Editing a minibinder against Desulfovibrio Csm2

The target was Csm2, a CRISPR system protein from Desulfovibrio. Its site was a mostly helical surface, with nonpolar patches among charged side chains and an adjoining loop.

Target sequence: MIDYYMDKDKQELNPIWVDEKAREAAESFFSEQGALKSSQLRKFYTNVKSLERQYQAAQGEKKIAFARILPMIKLLKAKSEYALKRKVVPESFKTWLWKNVDSVKDASDFKAFLLHFEAVVGFSAQYTKD

Starting binder, 79 residues: SEEDAEEEAEEAEMDREFEAIRRAWKRVVKRIRRRGAKKGITINRLERWFERAMARAEAGDDGDDDDDDDDDDDDDEDQ

Predicted starting complex, target first:
């Protein structure tokens, strides 16, 4: 399980999740046979951003708003497994996504996951030289 | 063919977006490393740094964030 935070009550993220860990993840997705295409990374990233936007736009209690999107966050695991079976993502990406989704327990974890994912996208750009 | 040209144009646009994100993220990482790995960084602070970096990347400037060092809250914890 991933512990994103050094201090969760203060929402203090461990910076390795937006530096070293994100760089290593991007490397693993693009260094293997059947490397992840940027279009697939973008597709999953856009899905996560859309869920964050839905959470931020929701009216009412924050816990209820998060509870409504949590099933959609968990659905990413099934989408990644289906993408793996279709051979459009590598196993390293599916494993990484599952580990992150399984670590998301509340909205603070989801924010950290999104920032980690954004950092992965940032570091992955160096592999899109086509 | 026209369909191939459209696909290449879309890929070029996505590549430009990823390049902008990479420029912005490199600046955020620089600030993270300057602060040091011993101290956590609040989510709100990271988002502000990223927003500033994106704005600068879109303006084509990456030279002078070093002077913008007094954010509002947790500088005293290092003392």

Every structure and effect on binding described here was computed rather than measured. Target residues are labelled as such, and all others are the binder's.

Initially, the binder's first helix laid M14, F18, I21, W25, V29 and I32 along the site, while E17 and R33 formed salt bridges with target R42 and D19, respectively. Loop residue I41 and second-helix residue I43 made backbone hydrogen bonds to target L13 and Q11. Each trial edited the best design so far, called the incumbent.

Trial 1, E17K/R22M/E77S, was predicted to be neutral. On the first helix, K17 gave up the salt bridge to target R42, while M22 met target G122 as well as A125. In the tail, S77 removed a negative charge near target E12. Losses and gains may have cancelled, and the starting design remained the incumbent.

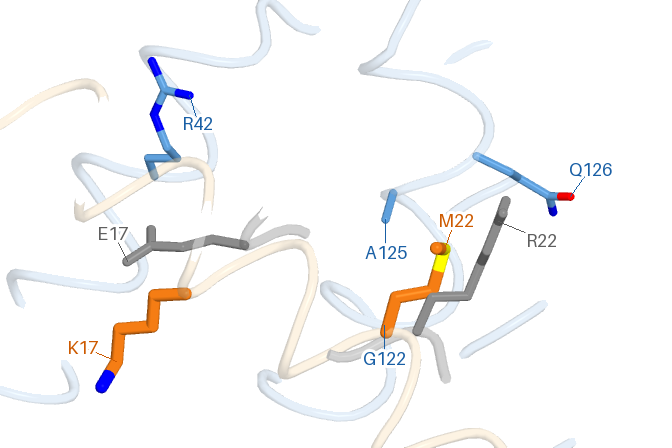
R22M and E17K near target R42, G122 and A125, with old side chains gray, new ones orange and target residues blue. Here and below, any dashes link polar atoms that lie close in one sampled model; the text goes by what most predictions agree on, which may be fewer bonds.

Trial 2, V29L/K38G/I43V, was expected to enhance affinity. The longer L29 kept target F123 and also reached target D19. The smaller V43 retained target Y5, K111 and L115 and its backbone hydrogen bond, while loop position 38 only grazed target M6 either way. Leucine's reach may have helped, but no edit was isolated. All three were carried forward.

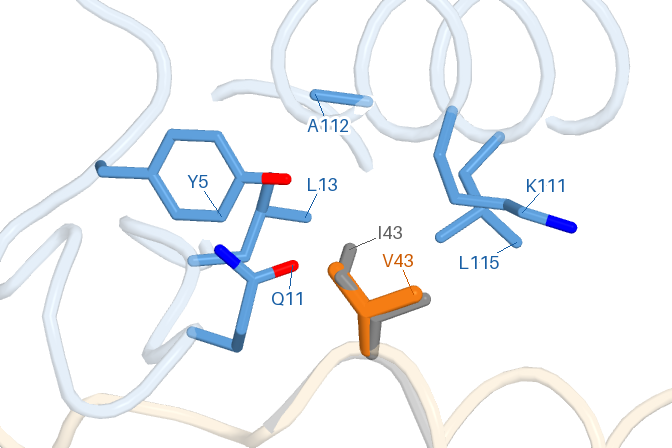
I43V among target Y5, Q11, L13, K111 and L115.

In trial 3, E17F made predicted binding stronger. E17 no longer had a steady partner in the incumbent, whereas F17 lay against target R42 and Y45. An aromatic ring offers a broad face to both arginine and tyrosine, which probably explains the gain. Nearby, E13 formed a salt bridge with target R42, and F18 gained target S38 and A125. This became the incumbent.

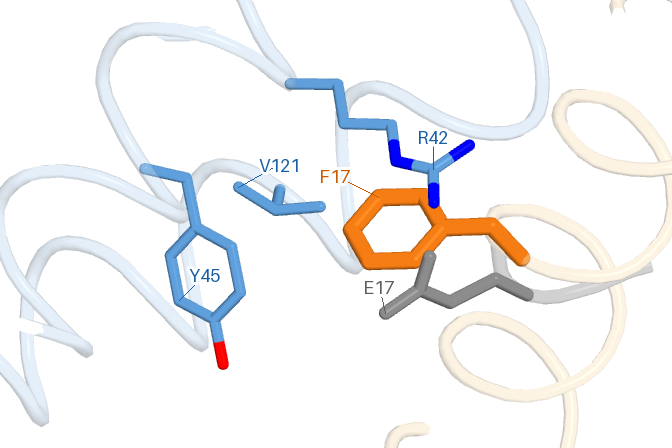
E17F beside target R42, Y45 and V121.

Trial 4, M14F, underperformed in silico. Methionine had rested on target S39 and R42. Phenylalanine met target S38 and R42 instead, and F17 lost its contact with that arginine. The rigid ring may have disturbed a neighbour that flexible methionine accommodated.

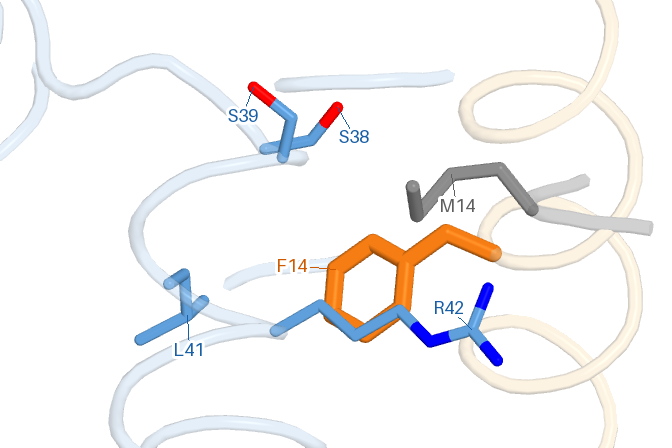
M14F with target S38, S39, L41 and R42.

Trial 5, A9S/F17L/L29T, was predicted to be harmful. L17 kept neither of the ring's contacts with target R42 and Y45, and the shorter, more polar T29 only brushed target D19 and F123. Position 9 had no steady partner before or after. Poorer packing at either 17 or 29 could account for the result.

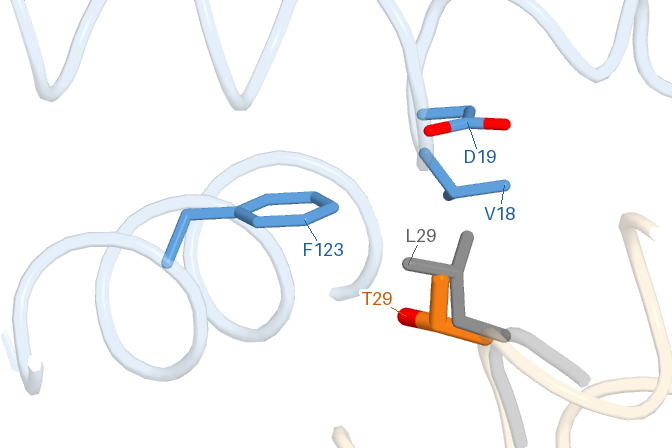
L29T near target V18, D19 and F123.

With F18V/R22T/K39F in trial 6, predicted binding was much weaker. F18 had nestled among target S38, L41, R42, V121, A125 and T128, of which valine reached only V121. T22 still met target A125, and loop position 39 lost only marginal contacts. The likeliest cause was that valine, though hydrophobic, was too small to replace the ring.

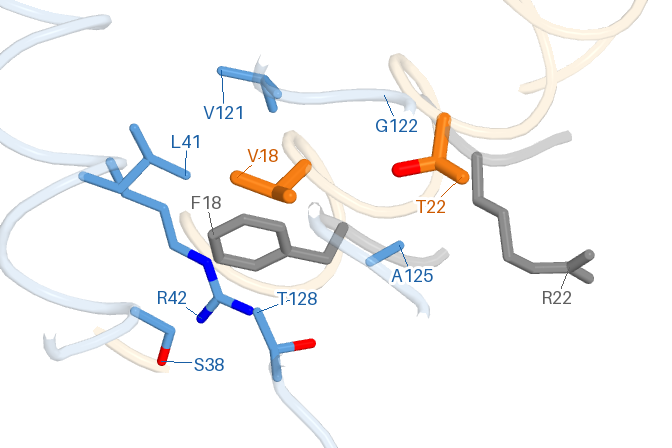
F18V and R22T with target S38, L41, R42, V121, A125 and T128.

Trial 7, D15N/F18Q/R33F, was expected to reduce affinity. Polar Q18 kept only target A125 from the ring's surroundings, and F33 could not replace the salt bridge to target D19. Position 15 stayed at the fringe. Lost packing and lost charge pairing were both plausible causes.

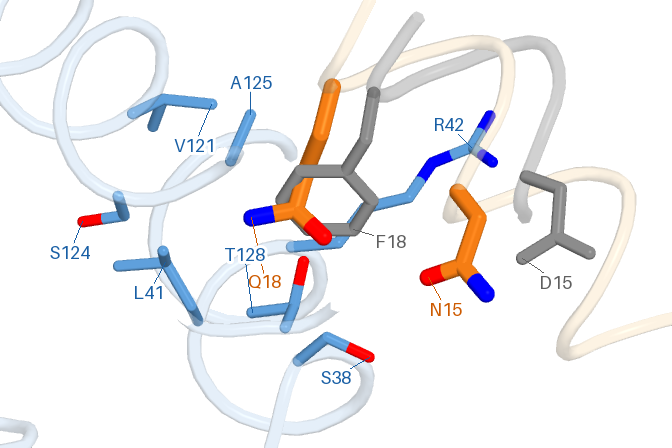
F18Q and D15N near target S38, L41, V121, A125 and T128.

In trial 8, M14A was predicted to be deleterious. The contacts did not explain this well: alanine still met target S39 and R42 and added target S38, while E11 and D15 gained hydrogen bonds to those serines. Together with M14F, the result suggested that methionine's length and flexibility suited this spot better than a ring or a methyl group.

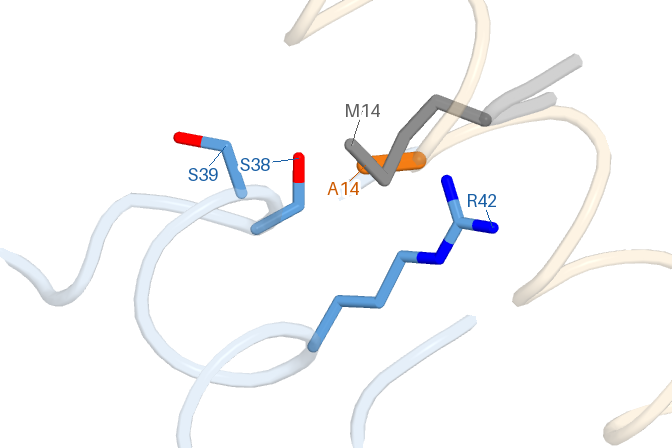
M14A beside target S38, S39 and R42.

Trial 9, F18Q/I21T/I32D, underperformed by a wide margin in silico. Q18 retained only target V121 and A125, T21 shifted from target V121 to G122, and D32 lost the isoleucine's contact with target V18. Making so much of the first helix's nonpolar face polar probably removed packing and made that face harder to strip of water.

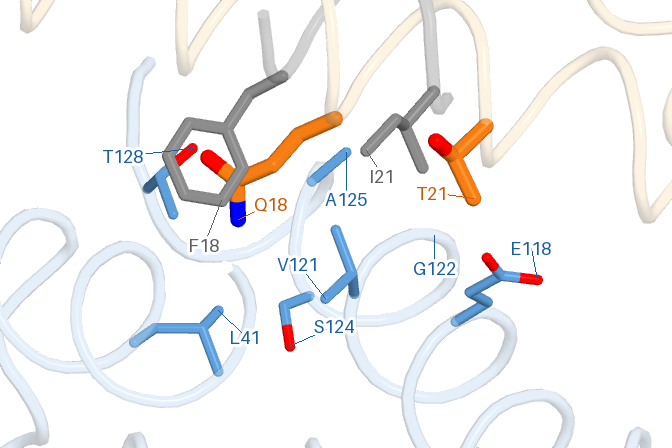
F18Q and I21T with target L41, V121, G122 and A125.

Predicted binding was weaker in trial 10, with E13R/F18A/R33K. Reversing the charge at 13 removed the salt bridge to target R42, and K33 did not maintain the one to target D19. Of the ring's former partners, A18 touched only target R42. Any of these losses could have contributed.

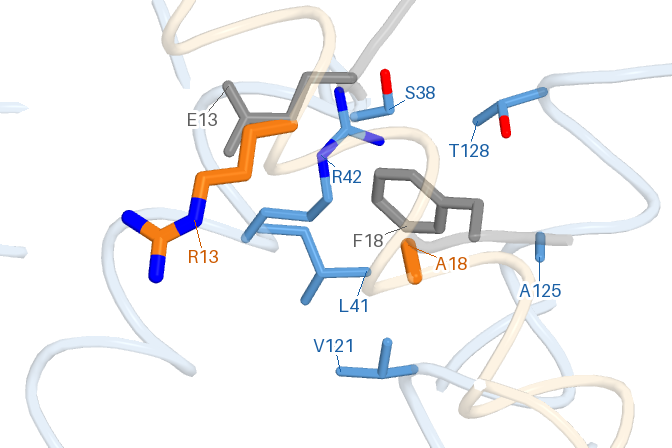
F18A and E13R near target S38, L41, R42, V121 and A125.

Trial 11, L29M/K39R/E47D, was predicted to be harmless. M29 kept target D19 but lost target F123, and R39 found no steady partner. On the second helix, D47 preserved the salt bridge to target K111, though it sat near the like-charged target E118. A new bridge from E51 to target K49 may have offset the loss of the one between R33 and target D19. The incumbent stayed.

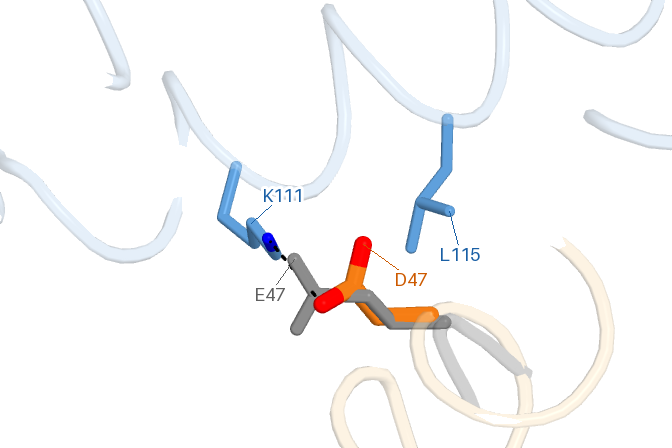
E47D beside target K111 and L115.

Trial 12, D15G/L29M/K39L, was predicted to be harmful. M29 again lost target F123, while positions 15 and 39 gave up only glancing contacts. Since L29M had been tolerated in trial 11, that loss was not a clear explanation. Glycine may have destabilized the first helix, an effect contacts would not reveal.

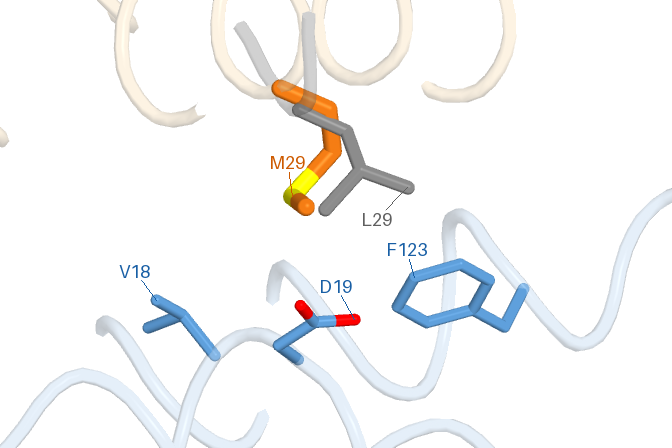
L29M with target V18, D19 and F123.

In trial 13, D71E left predicted binding about the same. Neither side chain at this position in the acidic tail engaged the target steadily, and the charge was conserved. F17 picked up target T46 without evident benefit, and the edit was not kept.

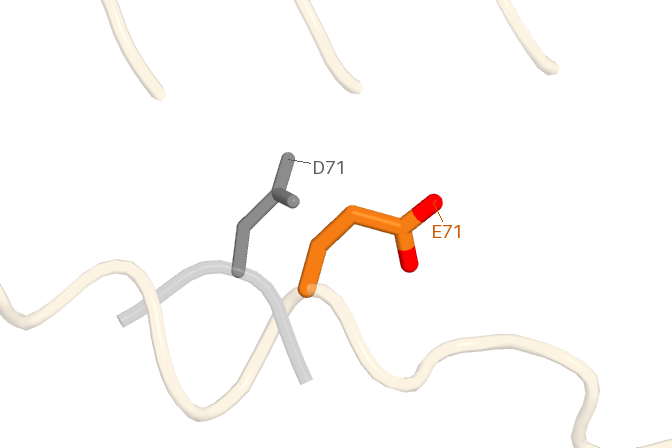
D71E, with no target residue close enough to draw.

Trial 14, D73E, was predicted to be neutral. This tail position also lacked a steady partner in either form. Elsewhere, target K129 paired with E19 but came near the like-charged R22. The incumbent was unchanged.

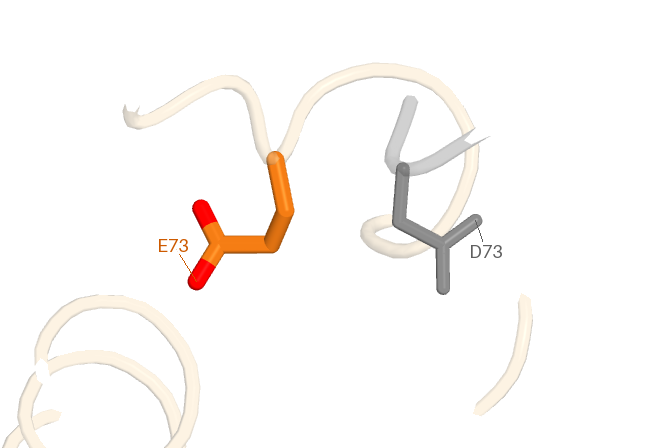
D73E, with the old binder laid onto the new pose and no target residue close enough to draw.

Trial 15, F17L/I32F/L46K, was expected to reduce affinity sharply. The variant could not be placed reliably on the target, so its contacts were unknown. In the incumbent, F17 had met target R42 and Y45, I32 target V18, and L46 target V18 and L115. A lysine charge in that nonpolar patch could have been costly, as could losing the ring at 17 or adding bulk at 32.

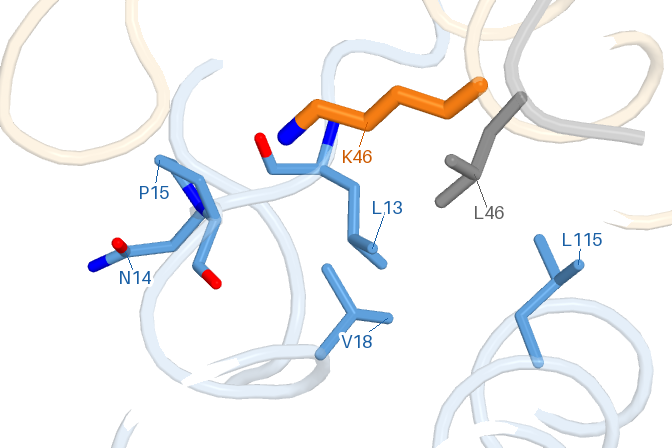
L46K near target L13, V18 and L115, with the variant laid onto the earlier design's pose.

Trial 16, F18K/L29M/I41Y, was predicted to be strongly deleterious. K18 hydrogen-bonded to target S38 and lay along target S124 and A125, but abandoned target L41 and V121. M29 again lacked target F123, while Y41 preserved the backbone hydrogen bond to target L13. A charged, flexible chain was probably a poor substitute for the ring at 18, even with a new hydrogen bond.

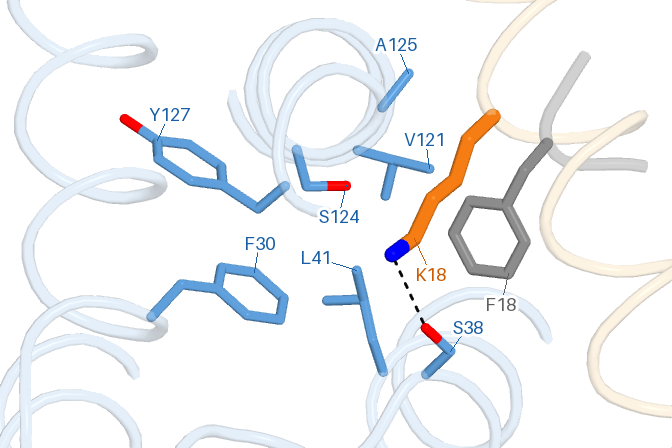
F18K among target S38, L41, V121, S124 and A125.

In trial 17, R22A was predicted to be harmless. Arginine had leaned on target A125, whereas alanine only skimmed target G122 and A125, suggesting that the long side chain contributed little. Nearby, D15 replaced E13 as the salt-bridge partner of target R42, M14 lost target S39 and R42, and F18 gained target Y45. The edit was not adopted.

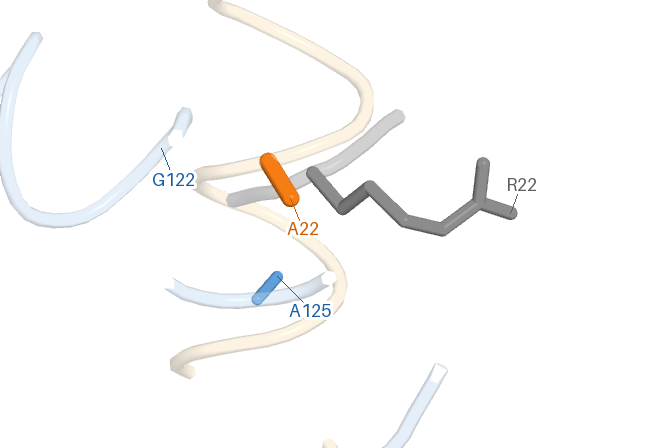
R22A beside target G122 and A125.

Trial 18, D15E/I21L/R33K, underperformed in silico. L21 still met target V121 and E15 had no steady partner, but K33 lost the salt bridge to target D19. As in trial 10, lysine kept the charge without keeping the pairing, perhaps because arginine reaches farther. Altered branching at 21 could also have mattered.

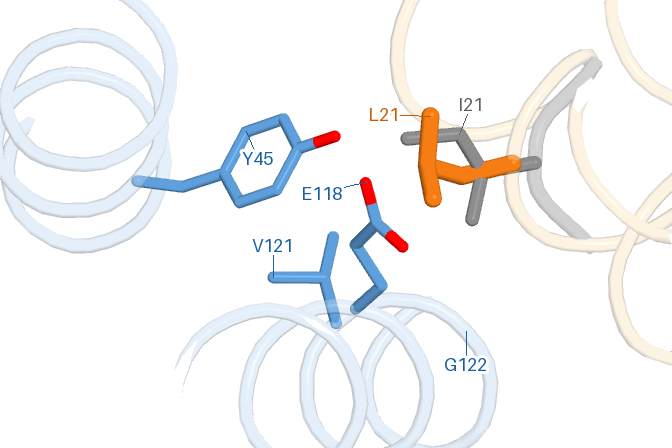
I21L with target Y45, E118, V121 and G122.

Trial 19, D15R/W25I/E47A, was predicted to be beneficial. W25 had covered target V18, A119, G122 and F123, whereas the smaller I25 sat against target E118 and A119, and L29 now reached target V18. A47 gave up the salt bridge to target K111, which formed a hydrogen bond with N44 instead. R15 had no steady partner. Less bulk at 25 may have let the helices settle better, but the credit could not be assigned to one edit. All three were kept.

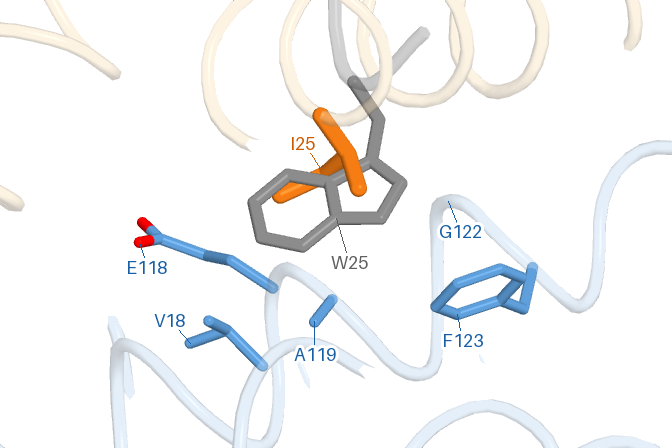
W25I among target V18, E118, A119, G122 and F123.

That design was the best overall and far outperformed the start in silico. It carried D15R/E17F/W25I/V29L/K38G/I43V/E47A, from trials 2, 3 and 19.

Final sequence: SEEDAEEEAEEAEMRRFFEAIRRAIKRVLKRIRRRGAGKGITVNRLARWFERAMARAEAGDDGDDDDDDDDDDDDDEDQ

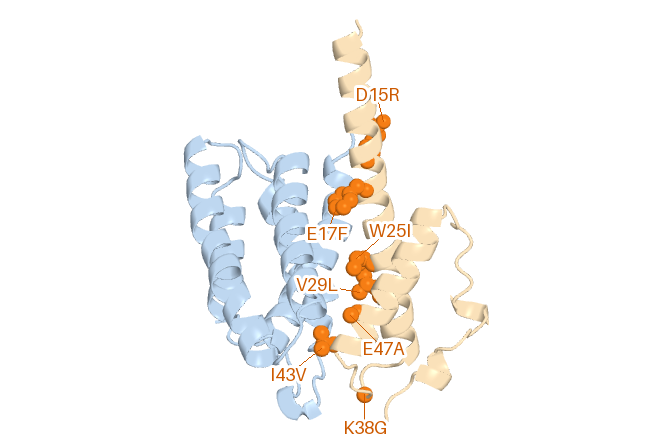
The whole final complex, with the target pale blue, the binder pale orange and side chains that differ from the start as orange spheres.

Against this target, the predictions favored a largely nonpolar face on the binder's first helix. Phenylalanine at 17, against target R42 and Y45, was the only gain isolated by a single edit. Methionine at 14 was preferred to both phenylalanine and alanine. Phenylalanine at 18 spanned from target S38 and L41 to target V121, A125 and T128, and every variant replacing it underperformed in silico, although each carried other edits. Medium-sized aliphatic side chains, I21, I25 and L29, continued that face toward target F123.

Beyond it, the favored design kept backbone hydrogen bonds from I41 and V43 to the target's loop, a nonpolar L46 beside target L13, and polar pairings of E13, N44 and E51 with target R42, K111 and K49, respectively. Combined edits also pointed, less firmly, to keeping I32 and R33. Position 22 tolerated alanine, and conservative edits in the tail made little difference. The predictions argued against shrinking the rings at 17 and 18, against polar or charged side chains at 18, 21, 29, 32 and 46, and possibly against glycine within the first helix.